# Side-chain substitutions in a minibinder against an ACB domain-containing protein

The target is a eukaryotic ACB domain-containing protein.

Target sequence: MGLQEDFEGAAERISNTPGPNNDEMLELYGLFKQAKVGDNNTAKPGLLDLKGKKKWEAWNNKKGMSTEDAMKAYIELVDSLLAKYAPQAAPA

Starting binder: SNATDRLIKRLERDAEEMERLVAEAERRAGPGDIAKKGIIRMTRTNLDFFKEDLEDFKKAVARGEKDEKVEKMLIDASKMVMEFAKALLQ

Predicted complex (target, then binder):
Amino acid sequence: MGLQEDFEGAAERISNTPGPNNDEMLELYGLFKQAKVGDNNTAKPGLLDLKGKKKWEAWNNKKGMSTEDAMKAYIELVDSLLAKYAPQAAPA
Amino acid sequence: SNATDRLIKRLERDAEEMERLVAEAERRAGPGDIAKKGIIRMTRTNLDFFKEDLEDFKKAVARGEKDEKVEKMLIDASKMVMEFAKALLQ
């Protein structure tokens, strides 16, 4: 299996995990978007859109990271979060 | 293009169905079901991200600035979030 398949599998596995907090979800989002789309070239959201600003910043902070490195970082984050919260979505 | 407009319409219908599923799961979840509420929150967050990214894509298409990588990401994300939303009610 190649890196692309591993990346897609990681995205599936983390979606079944009940623990990640908002900051961890934003980090996953930013890496996912960098891996799928590349650098953020969009305008920063307005001051009243605080949630949109955090989402935009999560992606923008990955600017310059290659697709390959973003996929690897995403997989590593997923593995870390699964170890932290619920490795198999099994009840505690 | 016409194909892009049909895709947007399909993704909007997917988002509406995902919203229906997530909202139903939120209504059903009891106060003591912490693990289920956590999974629902994860799915809700991903659905909200998807909806926001779809709106951004629609605006870009209206400006003539369609990004093929964003289009593919939205197609993939829609399938993934739909599957997770359906699983919430199982």
């Amino acid at each position: 299996m190649g890196l692309q398949e591993d990346f897609e599998g990681a995205a599936e596995r983390i979606s079944n995990t009940p623990g990640p907090n908002n900051d961890e979800m934003l980090e996953l989002y930013g890496l996912f978007k960098q891996a799928k789309v590349g650098d953020n070239n969009t305008a920063k959201p307005g001051l009243l859109d605080l949630k949109g600003k955090k989402k935009w910043e999560a992606w923008n902070n990955k600017k310059g990271m290659s697709t390959e490195d973003a996929m690897k970082a995403y997989i590593e984050l997923v593995d870390s979060l699964l170890a932290k919260y619920a490795p198999q979505a099994a009840p505690a | 293009s016409n194909a892009t407009d049909r895709l947007i319409k399909r993704l909007e219908r997917d988002a509406e169905e995902m919203e229906r599923l997530v909202a139903e799961a939120e209504r059903r979840a009891g106060p003591g079901d912490i693990a289920k509420k956590g999974i629902i929150r994860m799915t809700r967050t991903n659905l909200d991200f998807f909806k926001e990214d779809l709106e951004d894509f629609k605006k870009a298409v209206a400006r003539g600035e369609k990004d093929e990588k964003v289009e593919k990401m939205l197609i993939d994300a829609s399938k993934m979030v739909m599957e997770f939303a359906k699983a919430l009610l199982q």

All structures here are computed, and each outcome comes from comparing predicted interfaces rather than from measurement.

## A35M + I39V + K69V

On binder helix 2, A35 grazes target P18 and I39 rests against it. K69, on helix 3, lies against target V37. The variant ranks far worse than the starting design, which remains the current lead. It has no reliable modelled placement. The shorter valines may fall short of their partners, but no single substitution can be blamed.

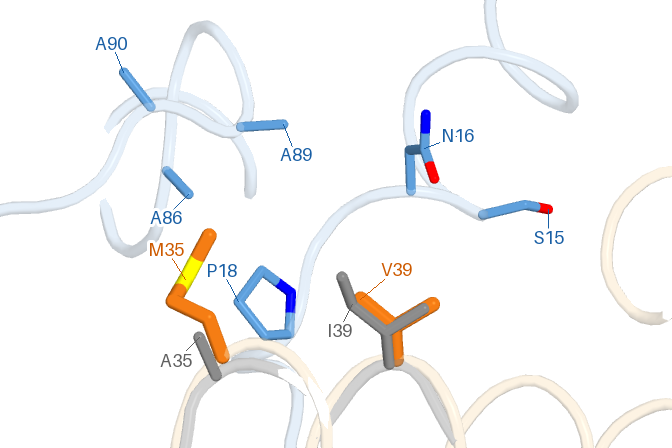
I39V and A35M near target N16 and P18, overlaid on the earlier pose, with old side chains gray, new ones orange and target residues blue. Here and below, any dashes link polar atoms that lie close in one sampled model; the description keeps to bonds found in a majority of the models.

## F49V + E52D

Further along helix 2, F49 sits against target L26, Y29 and K55, while E52 leans on K55 and forms a salt bridge with it. The calculation strongly disfavors this pair and gives no dependable complex. Valine probably cannot cover the surface that a phenyl ring does, although the shortened acid could also contribute.

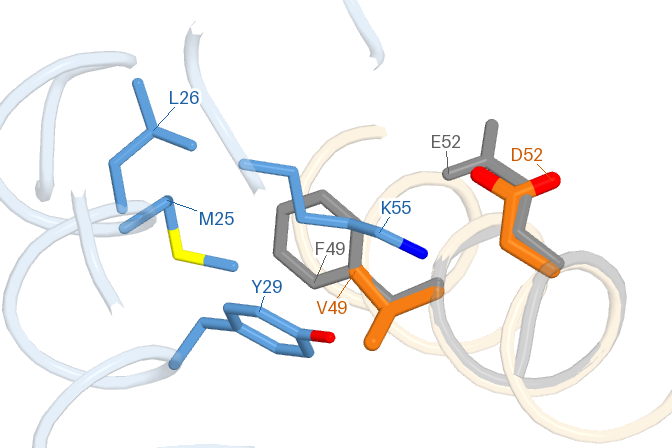
F49V and E52D superimposed on the earlier pose, beside target M25, L26, Y29 and K55.

## R41F + N46S

Binder R41 hydrogen-bonds to the backbone of target P20, and N46, also on helix 2, only brushes target S15 and M25. This variant ranks far below the current lead, and its position on the target is uncertain. Phenylalanine cannot replace the arginine's hydrogen bond, which is one plausible cost, but the effect of N46S is not separated out.

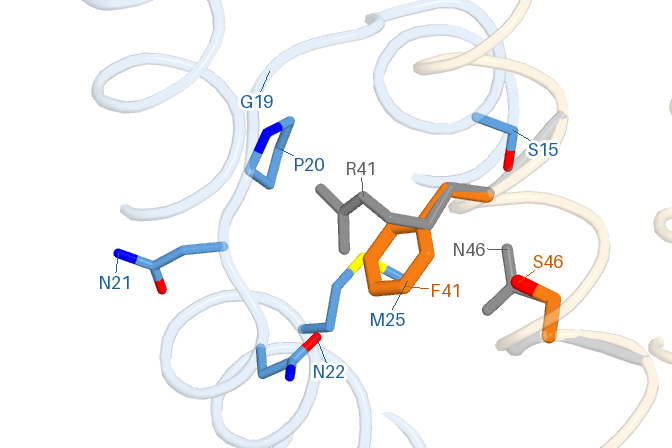
R41F and N46S laid onto the earlier pose, near target S15, P20, N22 and M25.

## A35L + G38V + N46W

All three helix 2 residues make only glancing contact: A35 and G38 with target P18, and N46 with target S15 and M25. Enlarging them together is predicted to be very harmful, and no convincing arrangement emerges. Light contact does not guarantee spare room, so the added bulk may hold the helix away from the target.

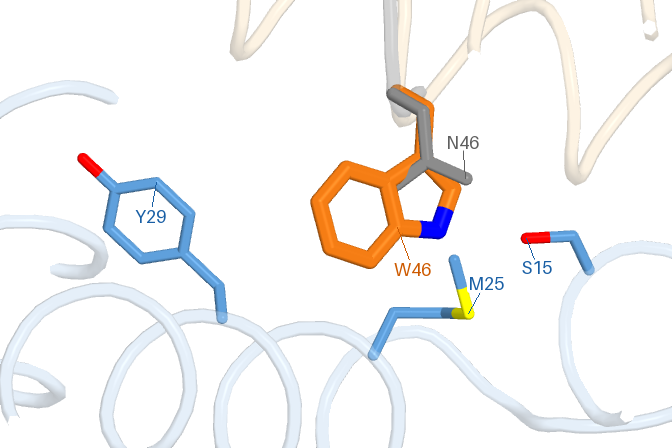
N46W with target S15, M25 and Y29.

## A35F + E52D

Binder A35 scarcely reaches target P18, while E52 lies along target K55 and pairs with its charge. The calculation strongly favors this variant, and it becomes the current lead.

F35 now contacts target P18 and A89, although binder I39 loses its contact with P18. D52 forms salt bridges with target K51 and K55. Aromatic rings pack well on proline and an acid suits neighboring lysines, so either substitution could explain the gain. Since D52 is acceptable here, F49V looks the likelier culprit in F49V + E52D.

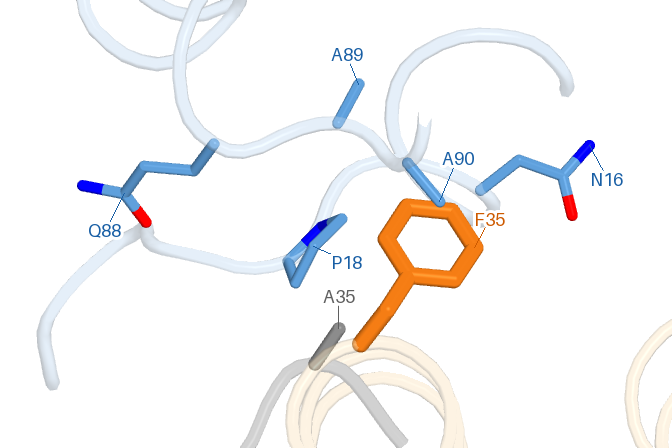
A35F among target N16, P18, Q88, A89 and A90.

## G38Q + D53T

Binder G38 skims target P18. D53, on helix 2, packs against target Y29, hydrogen-bonds to it and forms salt bridges with target K33 and K55. The variant ranks far worse than the current lead and cannot be placed with confidence. Threonine has no charge to offer the lysines, a likely cost, though crowding from glutamine at 38 is also possible.

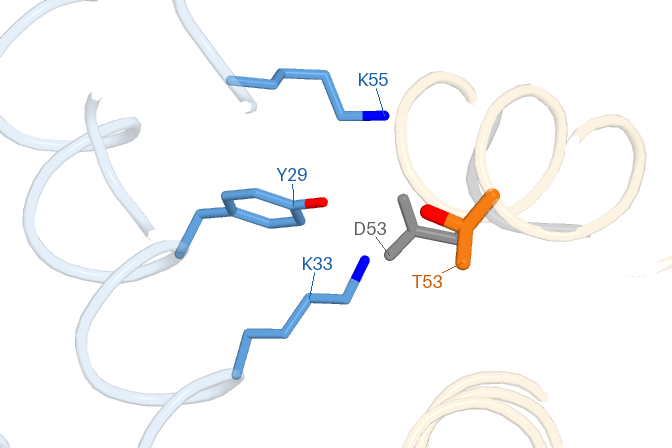
D53T overlaid on the earlier pose, facing target Y29, K33 and K55.

## D52Q + K69V

In the current lead, D52 pairs with target K51 and K55, and K69 touches target V37. These substitutions are heavily disfavored, leaving no trustworthy model of the complex. Neutralizing an acid beside lysines could be responsible. However, K69V has now appeared in two poorly ranked variants, and β-branched valine is an unfavorable helix residue.

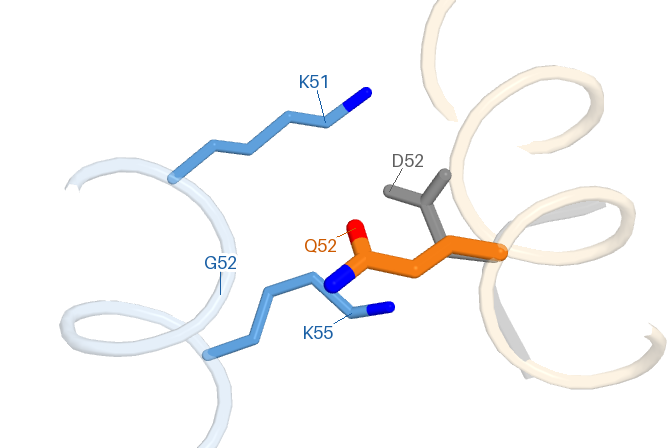
D52Q set onto the earlier pose, next to target K51, G52 and K55.

## M42F + E83M

On helix 2, M42 nestles against target I14, P20 and M25. E83, on helix 3, has no consistent target partner. The pair ranks better and is carried forward into the current lead.

F42 contacts target I14, S15 and M25, and M83 lies against target E12. Binder I39 picks up target T17 and P18, and binder M73 gains target F32, while binder F84 loses E12. The rigid ring may fill its largely nonpolar site better, and removing an acid near E12 may ease repulsion. Their shares of the gain are unknown.

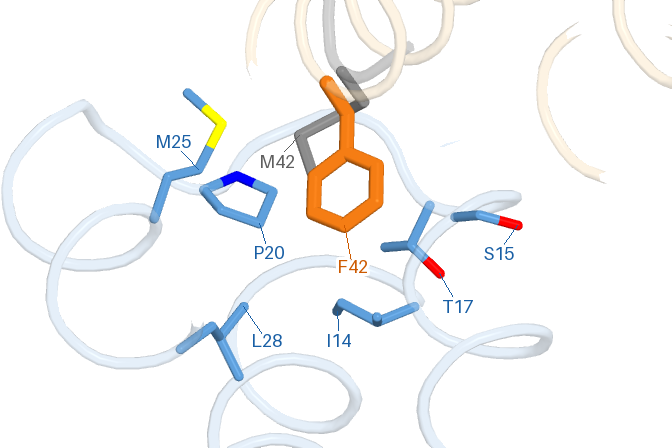
M42F surrounded by target I14, S15, T17, P20, M25 and L28.

## A3E + F84L

A3, on binder helix 1, makes no lasting target contact, whereas F84, on helix 3, covers target A11 and S15. The ranking hardly moves, so the current lead stays. E3 remains out of contact, L84 only grazes target A11, E12 and S15, and binder M80 loses target F32. The ring at 84 appears dispensable in this setting.

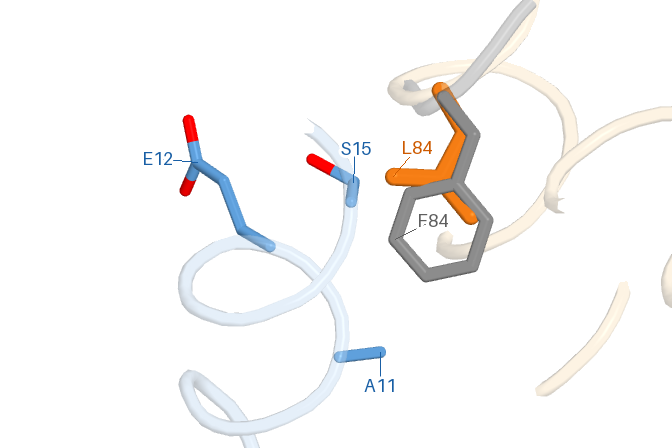
F84L opposite target A11, E12 and S15.

## F35M + F49M

Binder F35 rests on target P18, A89 and A90, and F49 spans target L26, Y29 and K55. Exchanging both rings for methionine is predicted to be harmful. M35 keeps P18 and A89 but loses A90, while M49 keeps Y29 and K55 but loses L26. A thin, flexible chain probably covers these surfaces less fully, though the cost could lie at either position.

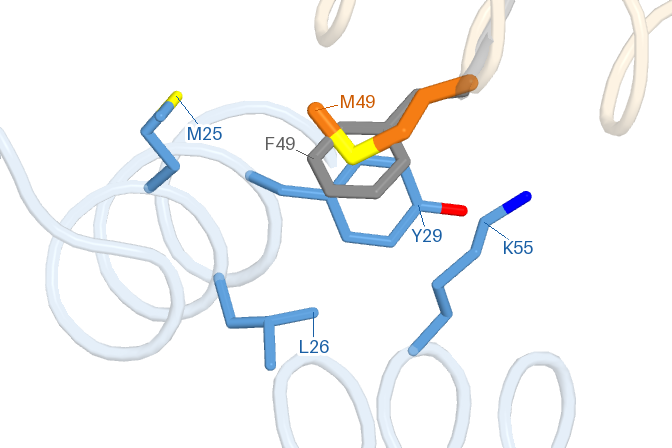
F49M alongside target M25, L26, Y29 and K55.

## F35M + D53V

This variant changes binder F35, which touches target P18, A89 and A90, along with D53, the partner of target Y29, K33 and K55. It ranks far worse, with no credible bound arrangement. Valine's side chain can form neither a hydrogen bond nor a salt bridge. F35M was also in the previous, less damaging pair, which points toward D53V as the larger problem.

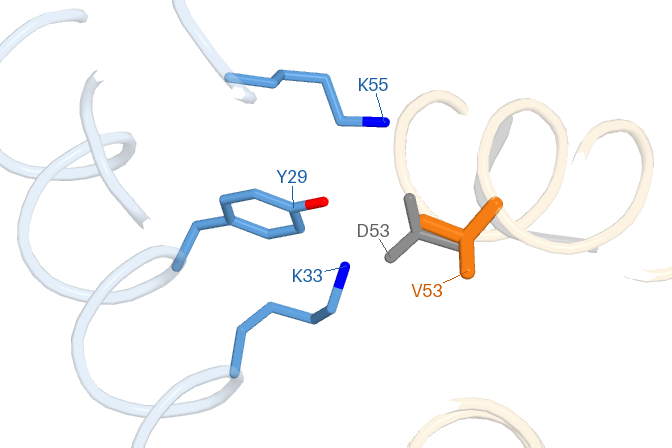
D53V superimposed on the earlier pose, with target Y29, K33 and K55.

## F35V + D53Y

The same binder residues are replaced: F35 beside target P18, and D53 between target Y29, K33 and K55. Again the calculation strongly disfavors the result and settles on no clear placement. Tyrosine can hydrogen-bond, but it is bulky and neutral. The threonine, valine and tyrosine variants together suggest that position 53 needs a compact acid, although each carries a second substitution.

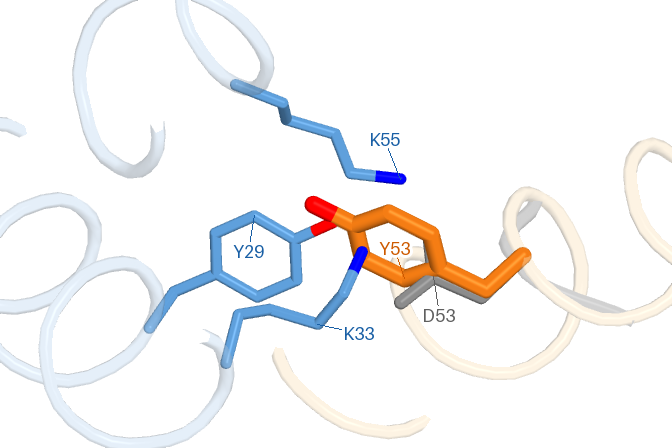
D53Y laid onto the earlier pose, near target Y29, K33 and K55.

## G38M + M73L + D76S

Binder G38 lies at the edge of target P18. On helix 3, M73 reaches across target F32, K33, K36 and V37, and D76 packs and forms a salt bridge with K36. This combination falls far below the current lead, and its contacts cannot be read reliably. Possible causes include crowding at 38, a poorer fit for branched leucine and the lost charge at 76.

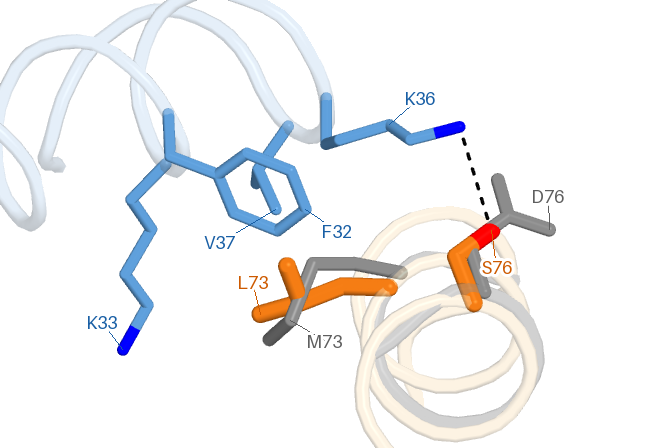
M73L and D76S with target F32, K33, K36 and V37.

## E17I + F35A + I39K

E17, on binder helix 1, has no stable target contact. F35 touches target P18, A89 and A90, and I39 lies along target N16, T17 and P18. The set is predicted to be harmless but no real help, and is not kept.

Binder I17 stays off the interface, A35 just brushes P18, and K39 retains N16 and P18. Binder F49 also gains target K51. Losing the ring at 35 seems to cost little here, unless the other changes compensate.

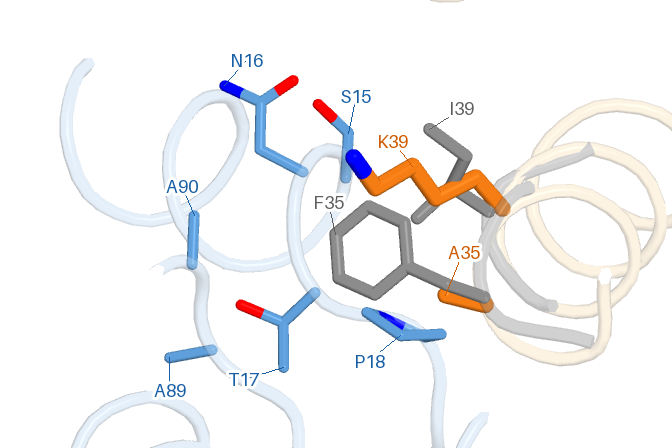
I39K and F35A near target N16, T17, P18, A89 and A90.

## F42H + T45Y + F49L

Along helix 2, F42 contacts target I14, S15 and M25, T45 touches target M25, and F49 covers target L26, Y29 and K55. The variant is disfavored by the calculation.

H42 adds target P20 and a hydrogen bond to the backbone of target T17. Y45 extends to target N22 and L26, but L49 no longer reaches L26. The salt bridge from binder D52 to K55 passes to binder D56, and binder I39 loses target N16 and T17. The new contacts may not repay the loss of the phenylalanines or the cost of burying polar groups.

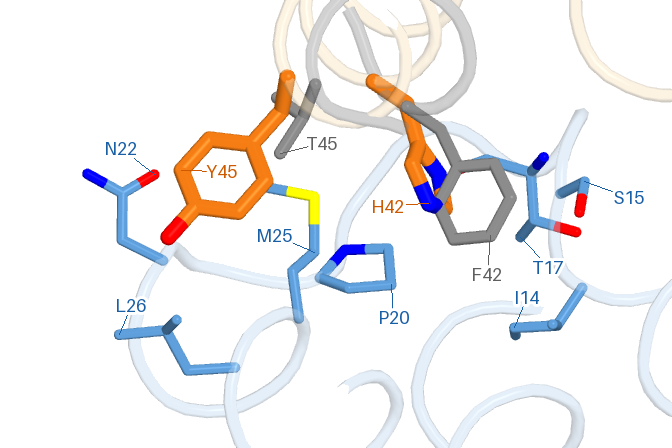
F42H and T45Y beside target I14, T17, P20, N22, M25 and L26.

## F35A + D76E + A87K

Binder F35 sits on target P18, A89 and A90, and D76 pairs with target K36. A87, near the end of helix 3, has no regular partner. This variant is predicted to be helpful and takes over as the current lead.

A35 still contacts P18. E76 keeps the K36 interactions and hydrogen-bonds to target Q4, despite approaching the like charge of target E8. K87 forms a salt bridge with target E12 and a hydrogen bond with target N16. The longer polar side chains plausibly supply the gain by reaching new partners, but neither is tested alone.

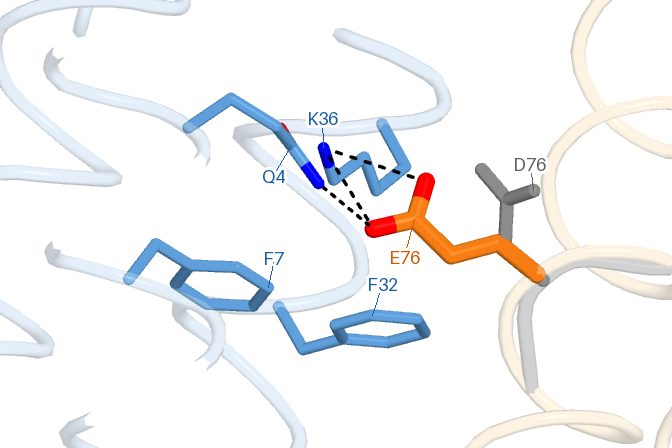
D76E among target Q4, F7, F32 and K36.

## I39R + F49W + F84L

Binder I39 lines target N16, T17 and P18, F49 meets target L26, Y29 and K55, and F84 covers target A11 and S15. The variant ranks worse than the current lead.

R39 keeps only P18, and L84 only S15, while W49 adds target M25. Binder F42 trades target S15 for L28, and binder M80 trades target F32 for A11. The larger indole may be nudging the helices out of position. F84L and a positive residue at 39 each appeared in neutral variants, which casts suspicion on F49W without proving it responsible.

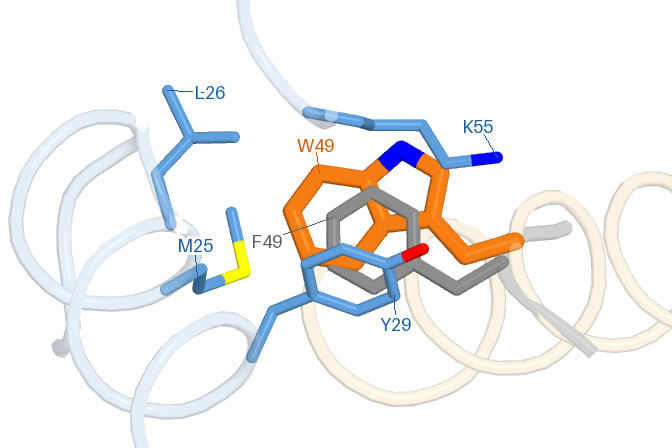
F49W against target M25, L26, Y29 and K55.

## The top-ranked design and what this target wants

The best design carries M42F + E52D + D76E + E83M + A87K, with position 35 back at alanine. It ranks far better than the start, and its interface is predicted with confidence.

Final sequence: SNATDRLIKRLERDAEEMERLVAEAERRAGPGDIAKKGIIRFTRTNLDFFKDDLEDFKKAVARGEKDEKVEKMLIEASKMVMMFAKKLLQ

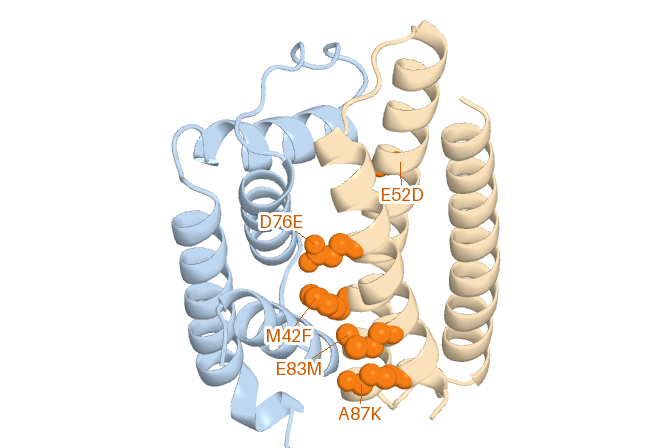
The whole final complex, with the target pale blue, the binder pale orange and side chains that differ from the start as orange spheres.

On binder helix 2, the predictions favor phenylalanine at 42, against target I14, S15 and M25, and at 49, against target L26, Y29 and K55. Variants with valine, methionine, leucine or tryptophan at 49 all rank lower, so shape seems to matter as well as hydrophobicity. Next to these rings, acids are favored at 52 and 53: both pair with target K55, and D53 also engages target Y29 and K33.

On helix 3, the favored pattern is methionine at 73 across target F32, K33, K36 and V37, an acid at 76 for target K36, and methionine at 83 with lysine at 87 beside target E12. Binder positions 35, 39 and 84 look more forgiving.

The predictions argue against neutralizing binder positions 52, 53 or 76, enlarging G38, replacing R41 or N46 with the residues tried, or putting valine at 69. Because every variant combines substitutions, each of these preferences remains an inference.